The binder, a nanobody, covered a largely hydrophobic surface of a DUF2922 domain-containing protein from Eubacteriales, where a helix lay beside strands and their connecting loops. Every structure and binding outcome here was computed, and none was measured.

Target sequence: MAKSLIMVFQNEAGKNVSISIPNVKDEITENDVKVVMQNIIEKNIFTSTGGDLITIMSAQVVNRDVQELSVR

Starting nanobody: QVQLQESGGGLVQAGGSLRLSCTVSGRTFSLGYLGWFRQAAGKGREFVAAMFIASDTTYHTDSVKGRFTISKDSAKNTMYLQMNSLKPEDTAVYYCAHQLYTPGSPYDFGGGNWGQGTQVTVSS

Folding the sequences together gives this model.
């Protein structure tokens, strides 16, 4: 099963912007995520339509299960 | 602080193989990359290969694809670059590096931590 890390930031225009990392390990700690999110803001390397990312809002790990249905 | 040490470089004939090792010490972050770069004399440093630590995702530049394989041994805190079918144009100083995840490409570790480099020389 693939897990995705979803990191939510607020930009200079006050809009939420999400960055996703696919295929993450179960061993990801909250501190690891916080360090990465702070680094993304500090490096100022991500451009959004509403300006730079300035605030950490939330993060979650999403686990998806897919069951293919026979419809043909 | 992350510290990196390359080893395994040397002189090899064209068509030969070498395996480079990168021993990683200090704090590493699972949401980061380990990678290999090289710099030939008189040229800029170029991307060779990388892997995302938290997954099995690997990246290779086109010129080494199918010849070089990046791997890791987490128990030994060591990353490897297996270099097969070596060519004279692979001659360079090879560096290993570590960088925290960025939303950009894994192809530029400008803000990361770097090893001292190991010389690989491929003779014709």
């Amino acid at each position: 099963m693939a897990k995705s890390l979803i990191m939510v930031f607020q930009n200079e225009a006050g809009k939420n912007v999400s960055i996703s990392i696919p295929n993450v390990k179960d061993e990801i700690t909250e501190n690891d995520v916080k360090v990465v999110m702070q680094n993304i803001i500090e490096k100022n390397i991500f451009t959004s339509t509403g300006g730079d990312l300035i605030t950490i809002m939330s993060a979650q790990v999403v686990n998806r299960d897919v069951q293919e249905l026979s419809v043909r | 602080q992350v510290q990196l040490q390359e080893s395994g470089g040397g002189l090899v004939q064209a068509g030969g193989s070498l395996r480079l090792s990168c021993t990683v010490s200090g704090r590493t972050f699972s949401l980061g990359y380990l990678g290999w770069f090289r710099q030939a004399a008189g040229k800029g440093r170029e991307f060779v290969a990388a892997m995302f630590i938290a997954s099995d995702t690997t990246y290779h530049t086109d010129s080494v694809k199918g010849r070089f394989t990046i791997s890791k041994d987490s128990a030994k805190n060591t990353m490897y670059l297996q270099m097969n079918s070596l060519k004279p144009e692979d001659t360079a100083v090879y560096y290993c590096a570590h960088q925290l995840y960025t939303p950009g490409s894994p192809y530029d570790f400008g803000g990361g931590n770097w090893g001292q480099g190991t010389q690989v020389t491929v003779s014709s």

Numbering ran sequentially along each chain, not by an antibody scheme. The nanobody's CDR1 met the target's helix around D32, CDR2 lay along target residues I21 to K25, and CDR3 reached toward target I40 and F46. Each round edited the template, the best design so far, which was initially the starting nanobody.

Round 1 made the binder edits S30R/L31Q/I53W/Y101R. S30 had hydrogen-bonded to target D32, L31 had nestled among target L5, I28, D32, V33 and V36, and Y101 had rested on target I21, V36 and I40; I53 had no consistent partner. The variant ranked lower and could not be placed reliably on the target. Putting polar or charged groups into two hydrophobic sites was a likely cost.

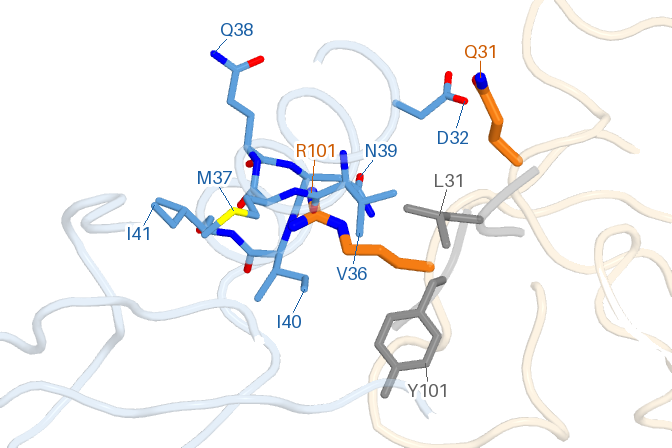
L31Q and Y101R are overlaid on the template's pose near target D32, V36 and I40, with old side chains gray, new ones orange and target residues blue. Here and below, any dashes link polar atoms that lie close in one sampled model; some don't hold up in repeat predictions, and the text doesn't count them.

Round 2 combined F29G/S30M/L31H/F52V. Besides the contacts of S30 and L31, this involved F29, which lay against target V35, and F52, which lay against target I21. Predicted affinity decreased sharply, and the binding position became uncertain. The more polar histidine and the loss of two aromatic rings may have stripped away too much hydrophobic contact.

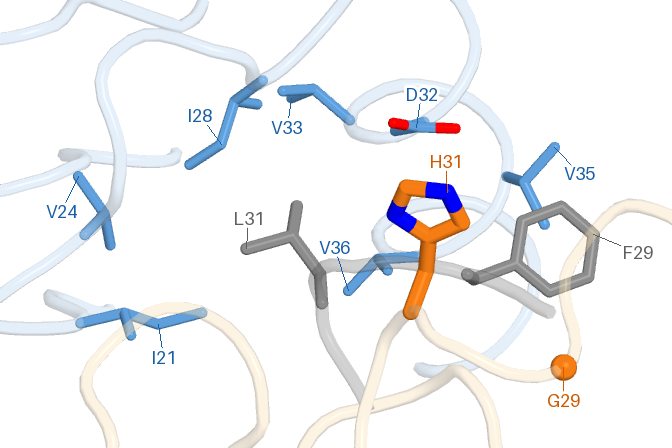
L31H and F29G are overlaid on the template's pose near target I28, V33, V35 and V36.

In round 3, S30L/Y101H replaced the serine bonded to target D32 and the tyrosine covering target I21, V36 and I40. The pair was predicted to be highly deleterious, with no dependable placement. Leucine could not supply the hydrogen bond, and histidine was perhaps too polar for that patch.

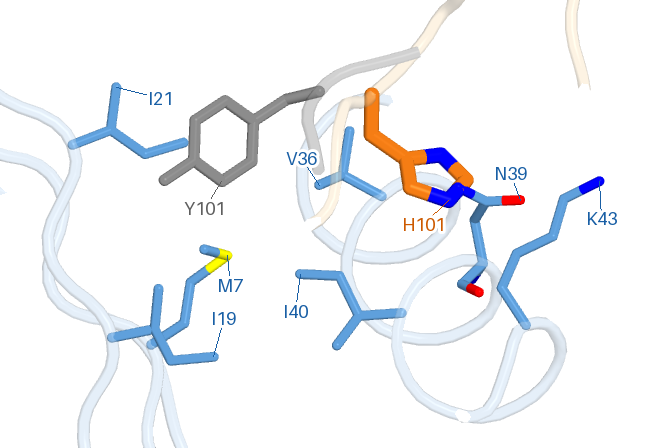
Y101H is overlaid on the template's pose near target I21, V36 and I40.

Round 4 tried S30R/S55Y, changing the partners of target D32 and N23, respectively. It was predicted to destabilize the complex greatly, and no clear arrangement emerged. Both substitutes were far larger than serine, so crowding was plausible at either site.

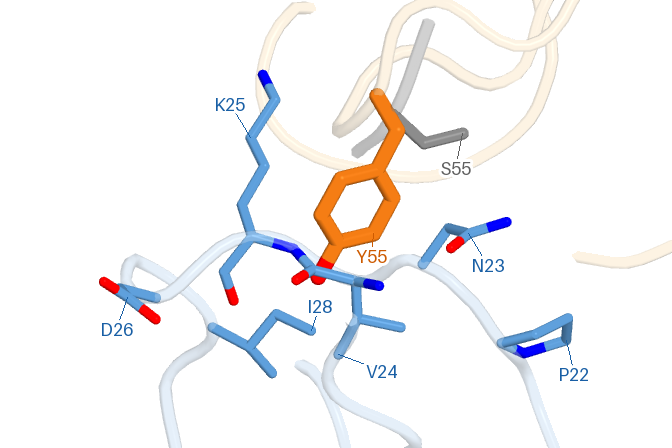
S55Y is overlaid on the template's pose beside target N23, V24 and K25.

Round 5 introduced F52V/L100Y, where F52 had touched target I21 and L100 had leaned on target N39. Predicted affinity decreased, and the modelled position was unreliable. Valine may have fallen short of I21, or tyrosine may have fitted poorly against the helix.

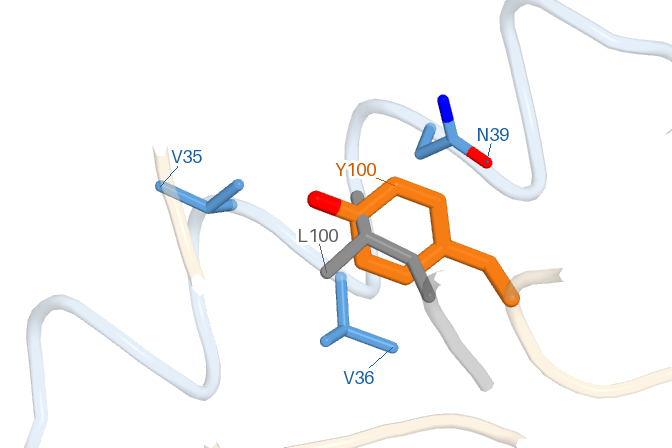
L100Y is shown beside target V35, V36 and N39.

Round 6 paired S30R/T57A, altering the hydrogen-bond donor to target D32 and a threonine that only grazed target N23. This variant ranked far lower and lacked a convincing orientation. Because T57 had contributed little contact, suspicion fell on the arginine, whose charge might have seemed a natural match for aspartate, though it was never tested alone.

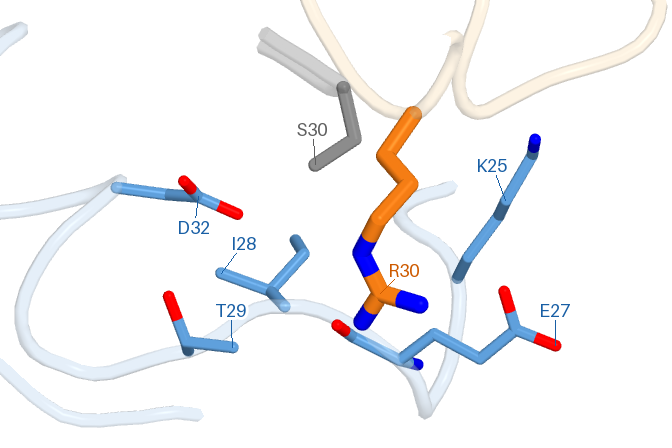
S30R is overlaid on the template's pose near target I28, T29 and D32.

Round 7 brought S30K/L31I/A54L/G111A. S30 and L31 had held the target around D32, A54 had formed a backbone-to-backbone hydrogen bond with target K25, and G111 had brushed target K43. The set was predicted to be severely damaging, leaving the geometry unresolved. Isoleucine kept the hydrophobicity of L31 but branched closer to the backbone, so shape may have mattered, as may the added bulk elsewhere.

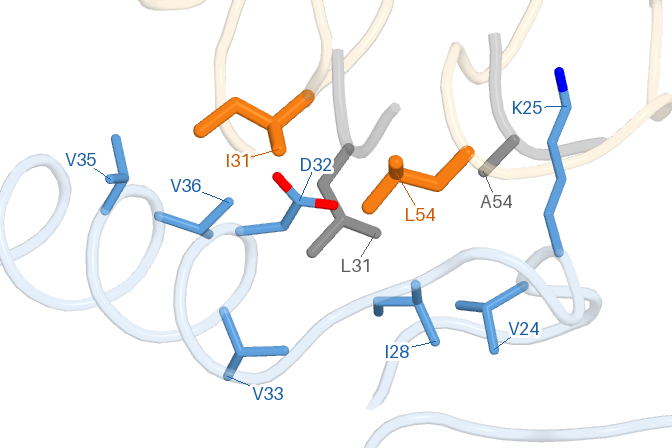
L31I and A54L are shown with target V24, K25, I28, V33 and V36.

In round 8, I53Q/Y101V changed a residue with no regular target contact and the tyrosine on target I21, V36 and I40. The edits were predicted to be deleterious, and the binder found no well-defined position. Valine, although hydrophobic, was possibly too short to fill the site.

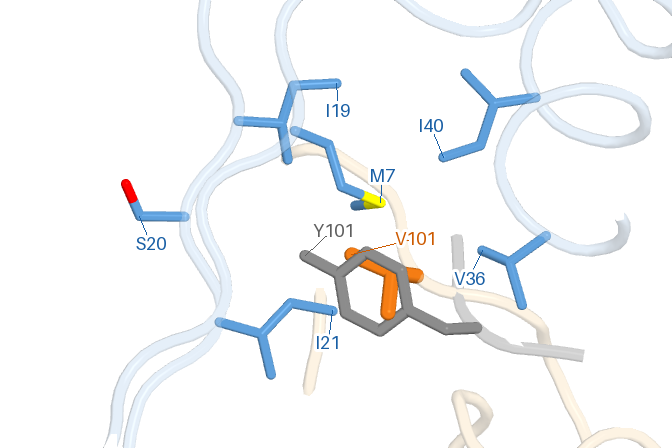
Y101V is shown facing target I21, V36 and I40.

Round 9 applied S30T/L100K/P103Q/G111L. S30, L100 and G111 had met target D32, N39 and, marginally, K43, while P103 had sat among target I19, I40, I45 and F46. Predicted affinity decreased steeply, with no trustworthy model of the complex. Glutamine's amide seemed ill suited to the nonpolar surroundings of P103, though any of the edits could have contributed.

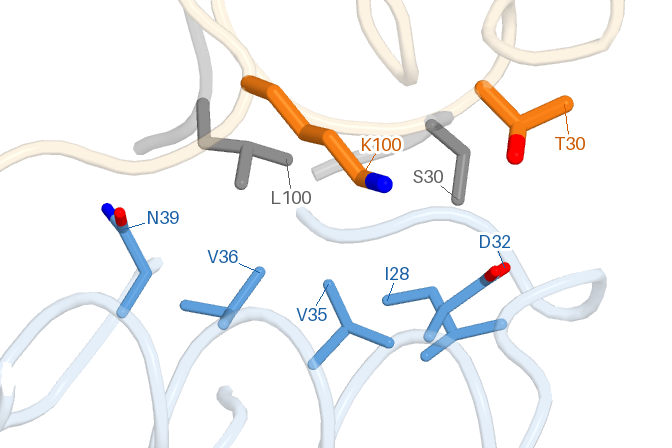
S30T and L100K are overlaid on the template's pose near target D32, V35 and N39.

Round 10 tested S55D/G111S at two modest contacts, S55 with target N23 and the fleeting one of G111 with target K43. The design ranked much lower and could not be positioned with confidence. Those contacts did not explain so large a drop; the new charge or the loss of glycine's flexibility may have been responsible.

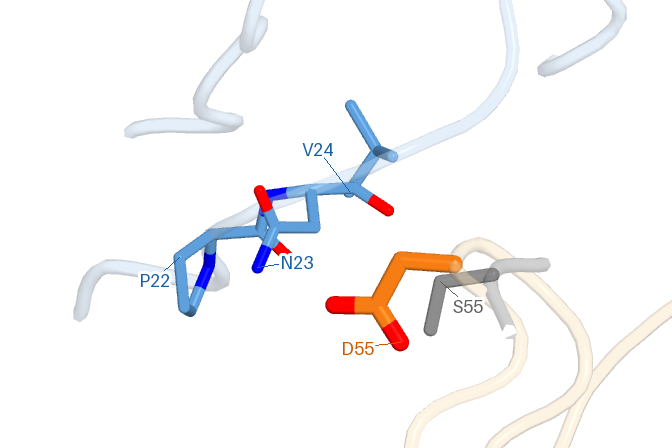
S55D is overlaid on the template's pose beside target P22, N23 and V24.

Round 11 made F29N/S55T, replacing the ring on target V35 and the serine against target N23. Predicted affinity increased greatly, and this design became the template. N29 lay against target D32 and hydrogen-bonded to its backbone, while T55 rested on target V24. Binder S30 added a backbone hydrogen bond to D32, and L31 lost contact with that residue. Binder D56 now reached target K25, and Y101 reached target M7. The new amide bond and threonine's extra methyl group probably helped seat the loops, but their shares could not be separated.

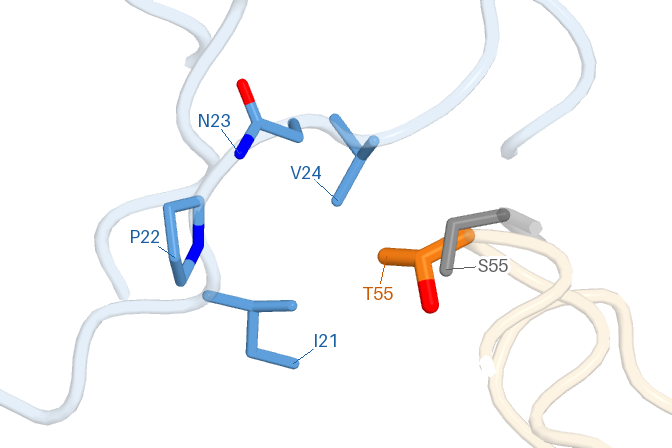
S55T is shown with target I21, P22, N23 and V24.

Round 12 introduced D56N/L100F. In the new template, D56 had formed a salt bridge with target K25, and L100 had touched target V35 and N39. The pair was predicted to destabilize the complex substantially. F100 kept both neighbors, but N56 scarcely reached K25, and binder T55 lost target V24. Removing the negative charge probably loosened CDR2, although the larger ring could also have shifted the binder.

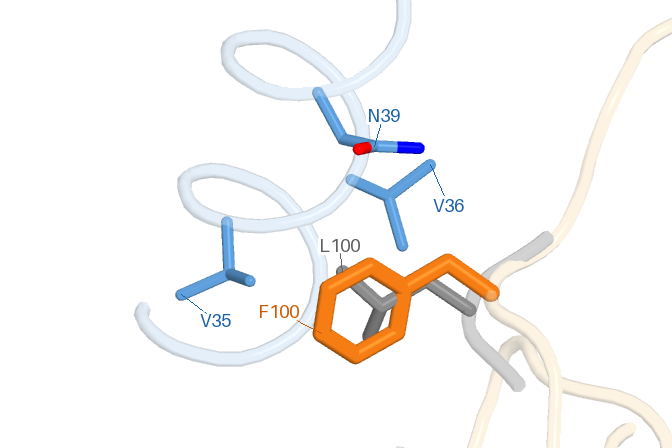
L100F is shown against target V35, V36 and N39.

Round 13 combined S30K/L31S/D56Q/T102L. S30 had bonded to target D32 and touched target I28, L31 had filled the site lined by target L5, I28, V33 and V36, D56 had paired with target K25, and T102 had met target I45. The combination was predicted to be very damaging, and placement was ambiguous. Serine likely left the leucine's site underfilled, while glutamine could not preserve the salt bridge.

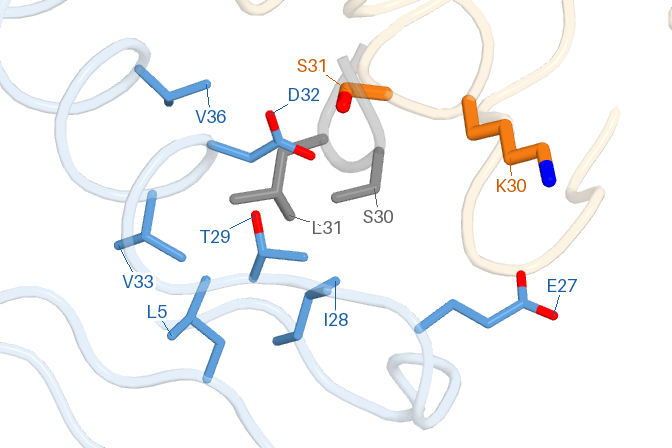
L31S and S30K are overlaid on the template's pose near target L5, I28, D32 and V36.

In round 14 the edits were T28P/L31S/I53Y/P103A. Binder T28 had skimmed target D32, L31 had occupied its hydrophobic site, I53 had made a backbone hydrogen bond with target K25, and P103 had contacted target I40, I45 and F46. Predicted affinity decreased markedly, and no binding mode stood out. Shrinking the side chains at 31 and 103 plausibly weakened both nonpolar contact regions.

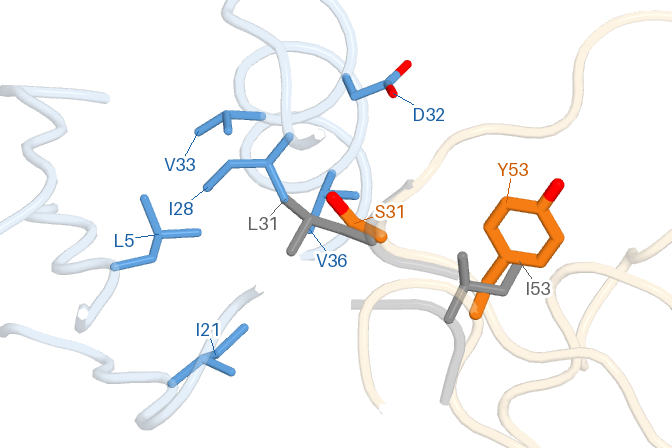
L31S and I53Y are overlaid on the template's pose near target L5, I21, I28 and V36.

Round 15 tried N29S/L31F/Y101F/P103S. N29 had bonded to the backbone of target D32, L31 and P103 had filled their nonpolar sites, and Y101 had spanned target M7, I21, V36 and I40. The variant ranked far lower, without a credible docked position. Phenylalanine may have been too bulky at 31, and serine too small at 29 or too polar at 103.

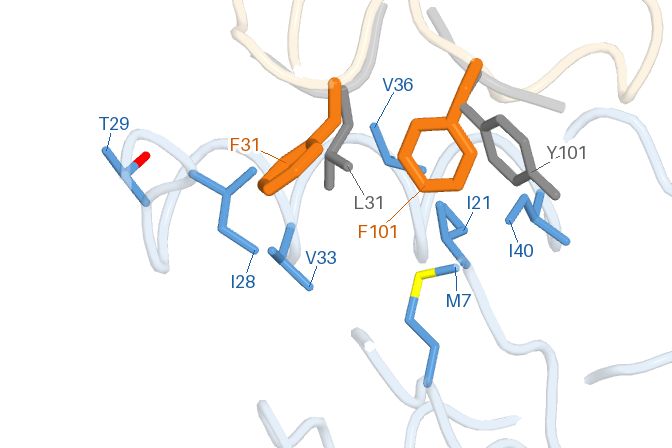
L31F and Y101F are overlaid on the template's pose near target M7, I21, V33 and V36.

Round 16 made T28I/Y101L/P103L/Y107E. Binder T28 had only grazed target D32, Y101 had covered target M7, I21, V36 and I40, P103 had touched target I40, I45 and F46, and Y107 had no lasting contact. The set was predicted to be beneficial and became the template. L101 lay on target V36 and I40 and made a backbone hydrogen bond to target N39, L103 met target I19, I40 and F46, and binder T102 gained target K43. Binder I28 and E107 had no persistent partners, so the leucines were the likelier source of the gain, perhaps by fitting closely around I40. The design advanced despite losing the hydrogen bonds from S30 to target D32 and from I53 to target K25.

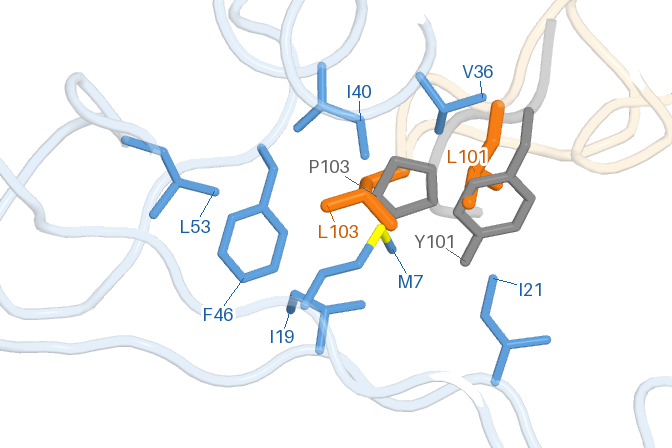
Y101L and P103L are shown with target I19, V36, I40 and F46.

The round 16 design was the best overall, carrying T28I/F29N/S55T/Y101L/P103L/Y107E. It ranked far higher than the start, with moderate confidence in its predicted interface.

Final nanobody: QVQLQESGGGLVQAGGSLRLSCTVSGRINSLGYLGWFRQAAGKGREFVAAMFIATDTTYHTDSVKGRFTISKDSAKNTMYLQMNSLKPEDTAVYYCAHQLLTLGSPEDFGGGNWGQGTQVTVSS

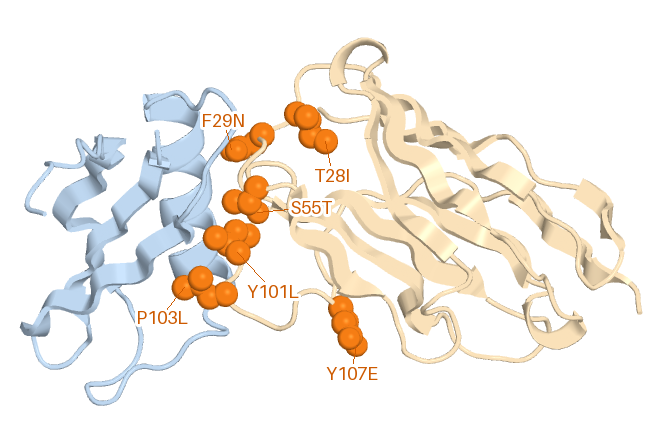
The final complex is shown with the target pale blue, the binder pale orange and side chains that differ from the start as orange spheres.

The predictions favored hydrophobic side chains of fitting size at the center of the interface: binder L31 among target L5, I28, V33 and V36, F52 on target I21, and leucines at 101 and 103 around target I40. Binder L100 and T102 flanked these, on target N39 and on K43 and I45. At the edges, the predictions favored N29 bonding to the backbone of target D32, R27 forming a salt bridge with its side chain, T55 on target V24, and the backbone bond between A54 and target K25.

The predictions disfavored every variant that replaced L31, F52 or L100, removed the charge of D56, or put a polar or very small side chain at 101 or 103. All variants replacing S30 also ranked lower, although its hydrogen bonds proved dispensable, so keeping that small serine was the safer choice. Since edits always came in groups, these preferences remained inferences about individual positions.